# A helical minibinder against a DUF952 protein, side chain by side chain

The starting design was an 85-residue minibinder that rested two helices against a DUF952 domain-containing protein from Rhodobacterales. Every structure and binding outcome described here was computed, not measured.

Target sequence: MEIYKILRADEWSALRSQKETSGAPIDVSDGFIHFSTAAQARETAAKHFAGADGLYLAALDSDALGDALKWEVSRGDALFPHLYGPLRLSDILWCQPLPLGADGTHTFPIGFS

Starting binder sequence: SEEEREEFLKIVEKLAEIMELKFAILKLLMEKKGATEEDWKEAKKLRYEFFQLFVSADEISEEYFEEKFSELMERFIKFAQKFLQ

Structure prediction before any mutation:
Amino acid sequence: MEIYKILRADEWSALRSQKETSGAPIDVSDGFIHFSTAAQARETAAKHFAGADGLYLAALDSDALGDALKWEVSRGDALFPHLYGPLRLSDILWCQPLPLGADGTHTFPIGFS
Amino acid sequence: SEEEREEFLKIVEKLAEIMELKFAILKLLMEKKGATEEDWKEAKKLRYEFFQLFVSADEISEEYFEEKFSELMERFIKFAQKFLQ
Repeated sequence: MEIYKILRADEWSALRSQKETSGAPIDVSDGFIHFSTAAQARETAAKHFAGADGLYLAALDSDALGDALKWEVSRGDALFPHLYGPLRLSDILWCQPLPLGADGTHTFPIGFS
Repeated sequence: SEEEREEFLKIVEKLAEIMELKFAILKLLMEKKGATEEDWKEAKKLRYEFFQLFVSADEISEEYFEEKFSELMERFIKFAQKFLQ
């Protein structure tokens, strides 16, 4: 299934340059990269990225990441996809800006689940 | 020159934005026309190949990029025509 990562502009730039990343500071601290389902990505944008500019939304295929991707209980007792390994540029299906709208909420792609 | 390279990369960014809109439209057409599982896999593969080409643009020649973009665009158009009939 498709899973998602919200990236800040500097994080996306670094991933493009280095071809892989160990994630955001929280991902490095936790020892795995936090991903989201589509519904979780909207929630994450609203709760943790409210009002933020320069965001990107990256899509990945959870099945292609193999055994390093684990679905684990986190906030709200829901399962979240966690990657125990680097996120590689070649793993990304697509990545596009996640713009901040005039009302302070982010505009997700047309047809985003 | 460095200036010409910067202009090329700006064009690539605009192409990437355009292609994402085209894929959004294609998705809606595929939903309406009852696309098969194989159709969805091909659309996903096309989108991935465009994306990988776009992110590689700073590492390849403009001529090579244009050649590969044209090949992918031809595949996209032929594939999309299935859903415009």

The binder's second helix made most of the contacts. Along it, Arg47, Tyr48, Phe51, Gln52 and Val55 faced a surface formed by the target's Trp12 and the stretch from Leu89 to Cys95, where a helix gives way to a loop and then a strand. Salt bridges flanked this patch, joining binder Lys44 to target Asp61 and binder Glu59 to target Lys19. From the first helix, Glu20, Ala24 and Lys27 reached the target's Gln96, Ile110 and Gly111, respectively.

## The second helix

The first variant was Phe51Ile/Gln52His. Binder Phe51 had nestled against target Trp12, Ile92, Leu93, Trp94 and Cys95, while Gln52 hydrogen-bonded to the backbone of target Leu89 and Ile92. So here was the deal with this variant: it was predicted to bind far worse than the starting design. It could not be placed reliably on the target. Isoleucine lacks a flat ring and histidine cannot copy the geometry of glutamine's amide, so either substitution could have been responsible.

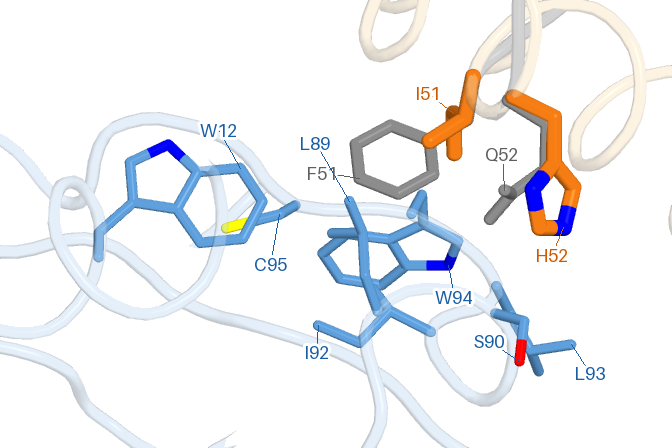
Phe51Ile/Gln52His laid onto the earlier pose near target Trp12, Leu89 and Ile92, with old side chains in gray, new ones in orange and target residues in blue. In every panel, a dashed line is a polar contact in that particular model; a bond that most other predictions lack is treated as absent in the text.

Arg47Phe/Phe51Leu changed the same phenylalanine along with Arg47, which had leaned on target Trp94. In silico, affinity declined steeply relative to the starting design, and no trustworthy arrangement of the complex emerged. Leucine may have filled the phenylalanine's space poorly, although losing the arginine could also have mattered.

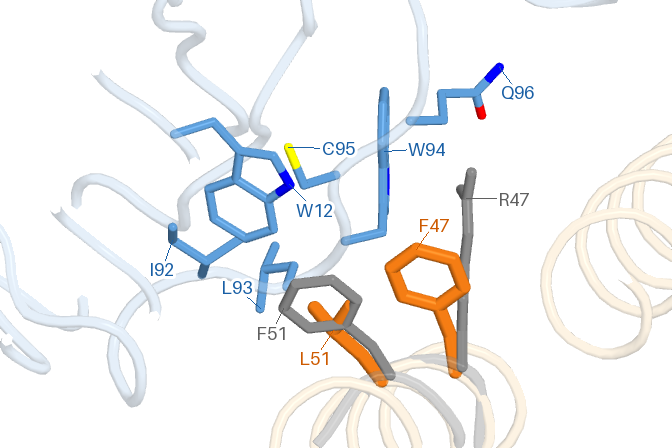
Arg47Phe/Phe51Leu superimposed on the earlier pose, beside target Trp12, Trp94 and Gln96.

Lys44Arg/Phe54Leu replaced the lysine that paired with target Asp61 and touched Leu93, plus a phenylalanine that only grazed target Arg16. Set against the starting design, this pair came out ahead in the predictions and became the working design. Arg44 gave up the salt bridge and just brushed target Glu2, and Leu54 made no lasting contact. The gains appeared elsewhere: binder Lys27 settled against target Gly111, Leu28 met target Ile110, and Arg47 hydrogen-bonded to target Gln96. The binder may have shifted a little in its seat, but neither substitution could be credited alone.

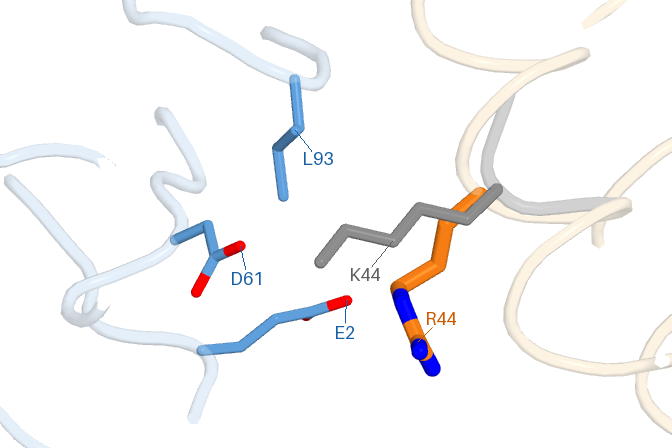
Lys44Arg with target Glu2, Asp61 and Leu93.

## The first helix and the rim

Lys27His/Arg44Lys exchanged the lysine lying against target Gly111 and returned position 44, then in faint contact with target Glu2, to lysine. The upshot was better predicted binding, and this variant became the working design, with Leu54 retained. His27 still lay against Gly111, while Lys44 skimmed target Glu2 and Leu93. Contacts this similar did not explain the gain.

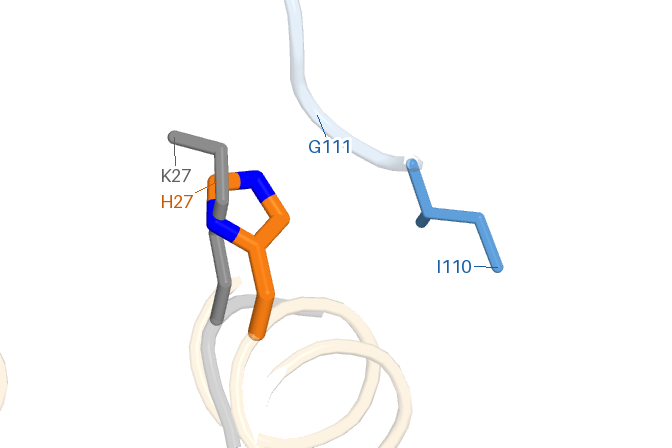
Lys27His next to target Ile110 and Gly111.

Glu20Asp shortened the acidic side chain resting on target Gln96 by one carbon. Computed affinity improved over the working design, and the substitution was carried forward. Asp20 rested on the same glutamine, so no new partner accounted for the change. Perhaps the shorter side chain held its charge in a better spot, or gave up less freedom of movement on binding.

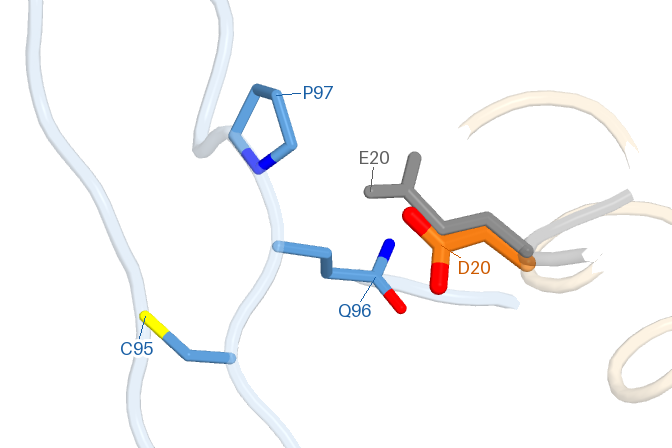
Glu20Asp beside target Cys95, Gln96 and Pro97.

Asp20Gln then swapped that aspartate, still against target Gln96, for a longer, neutral amide. In the modelled comparison it underperformed the working design, so Asp20 stayed. Gln20 kept the Gln96 contact and binder Val55 picked up target Arg16, but His27 came away from target Gly111. With glutamate and glutamine both behind aspartate, extra length seemed a plausible drawback, and the lost charge may have added to it.

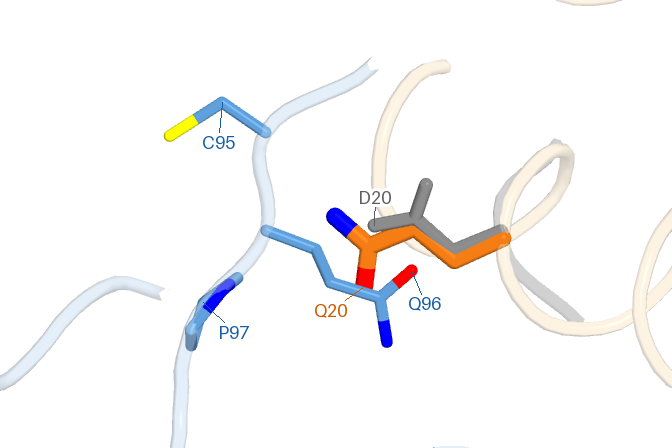
Asp20Gln with target Cys95, Gln96 and Pro97.

## The hydrophobic patch and its neighbors

Tyr48Val/Val55Glu altered residues on either side of binder Phe51. Tyr48 had hydrogen-bonded to the backbone of target Ser90 and lain across Ile92 and Leu93, while Val55 touched target Trp12 and Leu89. Here was how it went: predicted binding was much worse, with no dependable position for the binder. Valine has neither the reach nor the hydroxyl of tyrosine, and glutamate would bring a charge to a greasy surface. Either could have unsettled the interface.

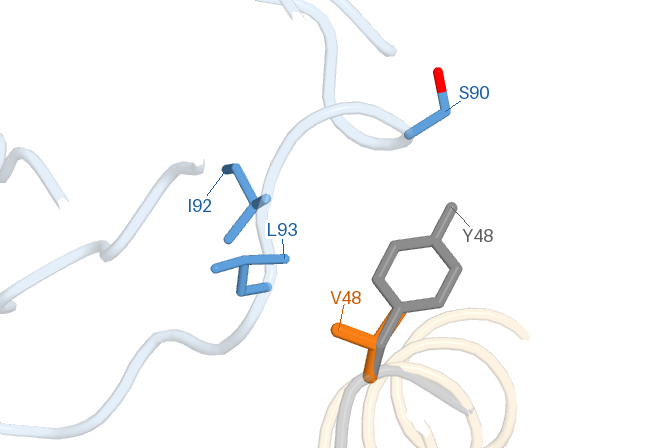
Tyr48Val overlaid on the earlier pose, with target Ser90, Ile92 and Leu93.

Val55Pro changed only the valine that sat against target Trp12 and Leu89. Modelled affinity fell far below that of the working design, and the binder's placement became uncertain. Proline lacks the backbone amide hydrogen that helices use for hydrogen bonding, so it probably distorted this part of the second helix as well as changing the packing.

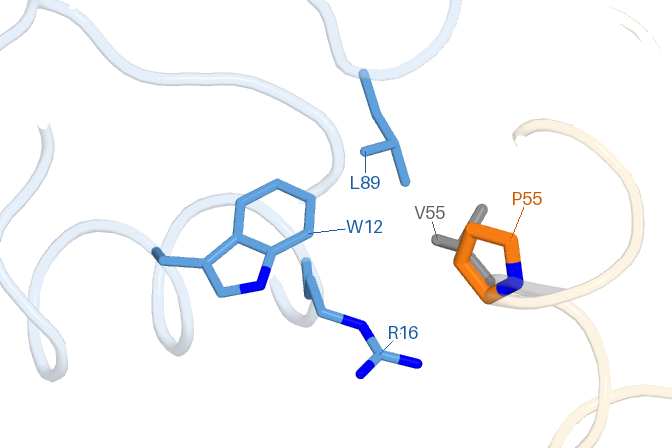
Val55Pro laid onto the earlier pose near target Trp12, Arg16 and Leu89.

His27Tyr/Phe51Met replaced the histidine on target Gly111 and the phenylalanine that spanned target Trp12 and Ile92 through Cys95. Its predicted standing was far behind the working design, and the modelled complex was too doubtful to read contacts from. Flexible methionine may have been a poor stand-in for a rigid ring, though the larger residue at position 27 could have contributed.

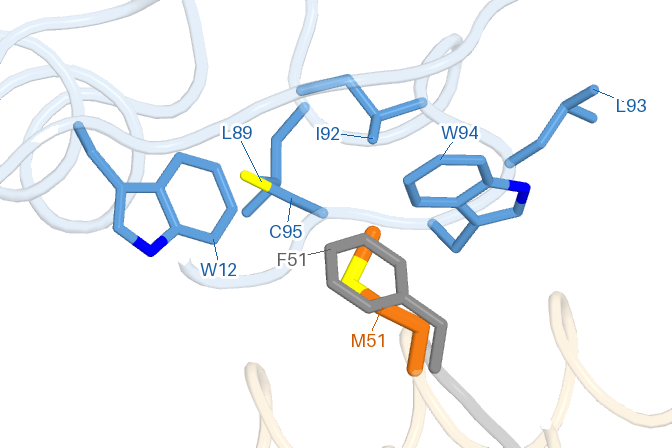
Phe51Met among target Trp12, Leu89 and Ile92 through Cys95.

Asp20Ala/Leu28Lys involved two first-helix residues, which had touched target Gln96 and Ile110, respectively. The story here was that the variant was expected to bind worse than the working design. Ala20 hardly reached Gln96, Lys28 found no consistent partner, and binder His27 lost target Gly111. Trimming one side chain and putting a charge in place of a hydrophobic one apparently loosened the first helix's hold.

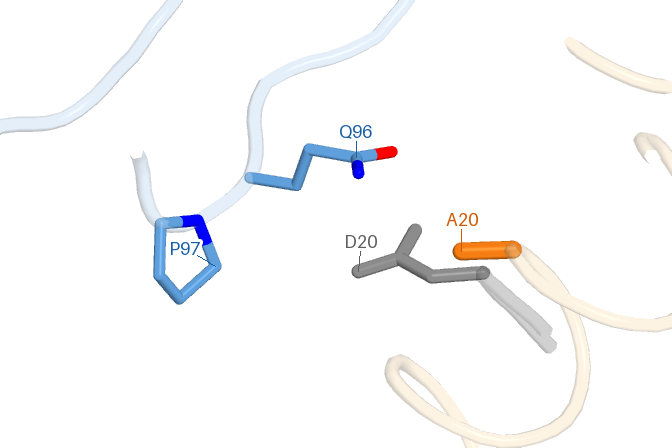
Asp20Ala beside target Gln96 and Pro97.

Phe51Met/Glu59Tyr again put methionine in place of the ring beside target Trp12 and Trp94, this time also replacing the loop glutamate that paired with target Lys19. In silico, affinity dropped sharply against the working design, and no convincing binding mode was found. Both variants carrying Met51 had now fared badly, which cast suspicion on it, but this one also removed the charge needed for a salt bridge.

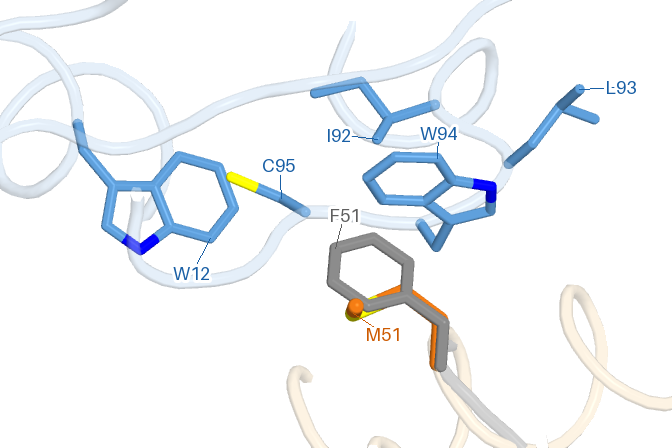
Phe51Met superimposed on the earlier pose, with target Trp12 and Ile92 through Cys95.

## Along the target strand and its adjoining loop

Asp20Tyr/Arg47Tyr changed two residues that met at target Gln96. Asp20 had rested on it, while Arg47 hydrogen-bonded to it and leaned on target Trp94. Ranked by prediction, the pair trailed the working design by a wide margin. Locally the fit looked good: Tyr20 bonded to the backbone of target Cys95 and touched Gln96 and Pro97, Tyr47 kept the arginine's contacts, and His27 gained target Ile110. However, binder Tyr48 lost its bond to target Ser90 and its contact with Ile92, and Gln52 lost its bond to target Leu89. The bulky rings may have levered the second helix away from interactions worth more than the new ones.

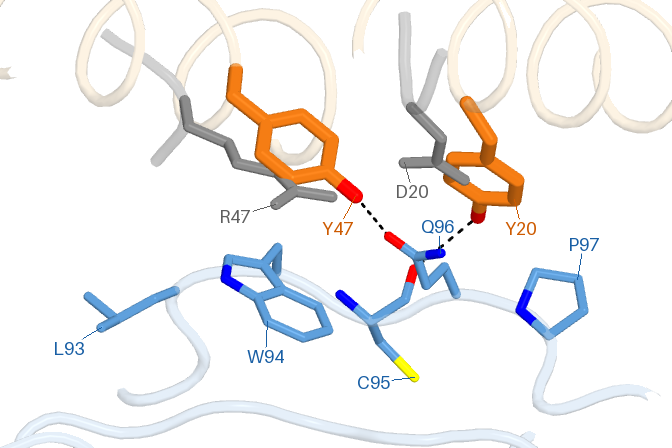
Asp20Tyr/Arg47Tyr along target Leu93 through Pro97.

Asp20Asn/Ala24Ile neutralized the aspartate on target Gln96 and enlarged the alanine on target Ile110. What it came down to was far weaker predicted binding than the working design's. Asn20 made only glancing contact with target Cys95 and Gln96, while Ile24 still met Ile110. The larger side chain might have propped the helix away, or the charge at position 20 might have mattered; this variant could not separate the two.

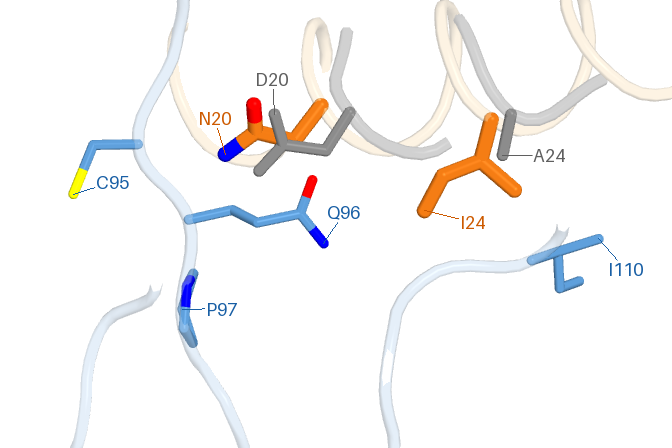
Asp20Asn/Ala24Ile with target Cys95, Gln96, Pro97 and Ile110.

Phe51His/Val55Ala changed both binder residues touching target Trp12, the first of which also lay along the strand and the second against target Leu89. Computed affinity declined heavily relative to the working design, leaving no reliable picture of the complex. A more polar ring and a smaller neighbor would probably have covered this hydrophobic surface less well.

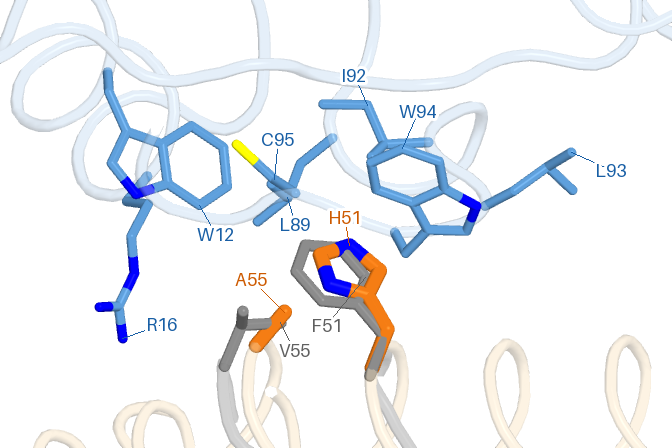
Phe51His/Val55Ala overlaid on the earlier pose near target Trp12, Leu89 and Trp94.

Asp20Ala/Arg47His replaced the aspartate against target Gln96 and the arginine that engaged both Gln96 and Trp94. Compared with the working design, it ranked lower in the predictions. His47 stayed on Trp94 without the hydrogen bond, and Ala20 only brushed Gln96. Binder Val55 gained target Arg16, while His27 lost target Gly111. A weaker grip on Gln96 from both helices was a likely cause.

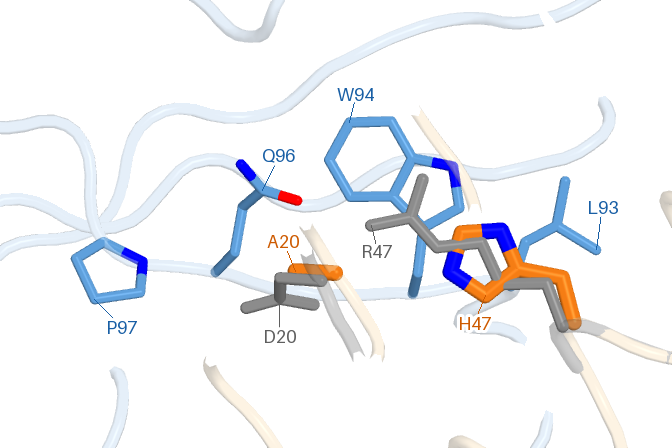
Asp20Ala/Arg47His beside target Leu93, Trp94, Gln96 and Pro97.

Asp20Glu/Gln52Thr restored glutamate at the contact with target Gln96 and replaced the glutamine bonded to the backbone of target Leu89 and Ile92. So here was the result: it was predicted to bind far worse than the working design, and it had no well-defined place on the target. Earlier designs had docked with Glu20, so the likelier culprit was threonine, which may be too short to reach those backbone groups.

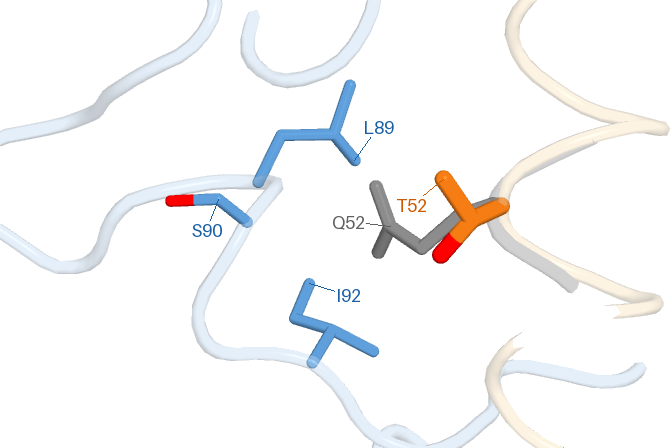
Gln52Thr laid onto the earlier pose, with target Leu89, Ser90 and Ile92.

## The interface as a whole

The best design overall was the one that came from the Glu20Asp variant, differing from the start by Glu20Asp/Lys27His/Phe54Leu. It was predicted to bind far better than the starting design. Its interface was modelled with confidence, and in that model binder Lys44 again formed a salt bridge with target Asp61.

Final binder sequence: SEEEREEFLKIVEKLAEIMDLKFAILHLLMEKKGATEEDWKEAKKLRYEFFQLLVSADEISEEYFEEKFSELMERFIKFAQKFLQ

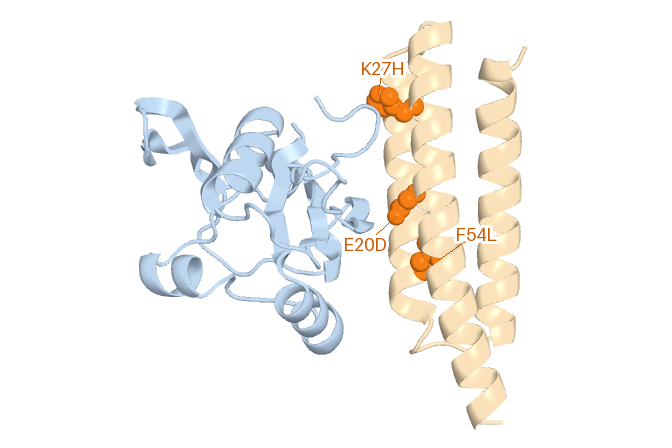
The whole final complex, with the target in pale blue, the binder in pale orange and the side chains that differ from the start as orange spheres.

At the center, the predictions favored an unbroken helix presenting Phe51 and the small, hydrophobic Val55 to the surface around target Trp12, with Tyr48 and Gln52 long enough to hydrogen-bond to the target backbone at Leu89, Ser90 and Ile92. Every variant that changed one of these four binder residues fared far worse, although only Val55Pro was tested alone.

Around that center, they favored a short, acidic Asp20 beside target Gln96, and an Arg47 able to reach both target Trp94 and Gln96. The best design also placed a small Ala24 and a hydrophobic Leu28 against target Ile110, set His27 against target Gly111, and kept Lys44 and Glu59 as flanking charges, though their individual worth was not isolated. The predictions argued against proline at position 55, against smaller or more polar side chains over the hydrophobic patch, and against bulk at the rim that added contacts at the expense of the central hydrogen bonds.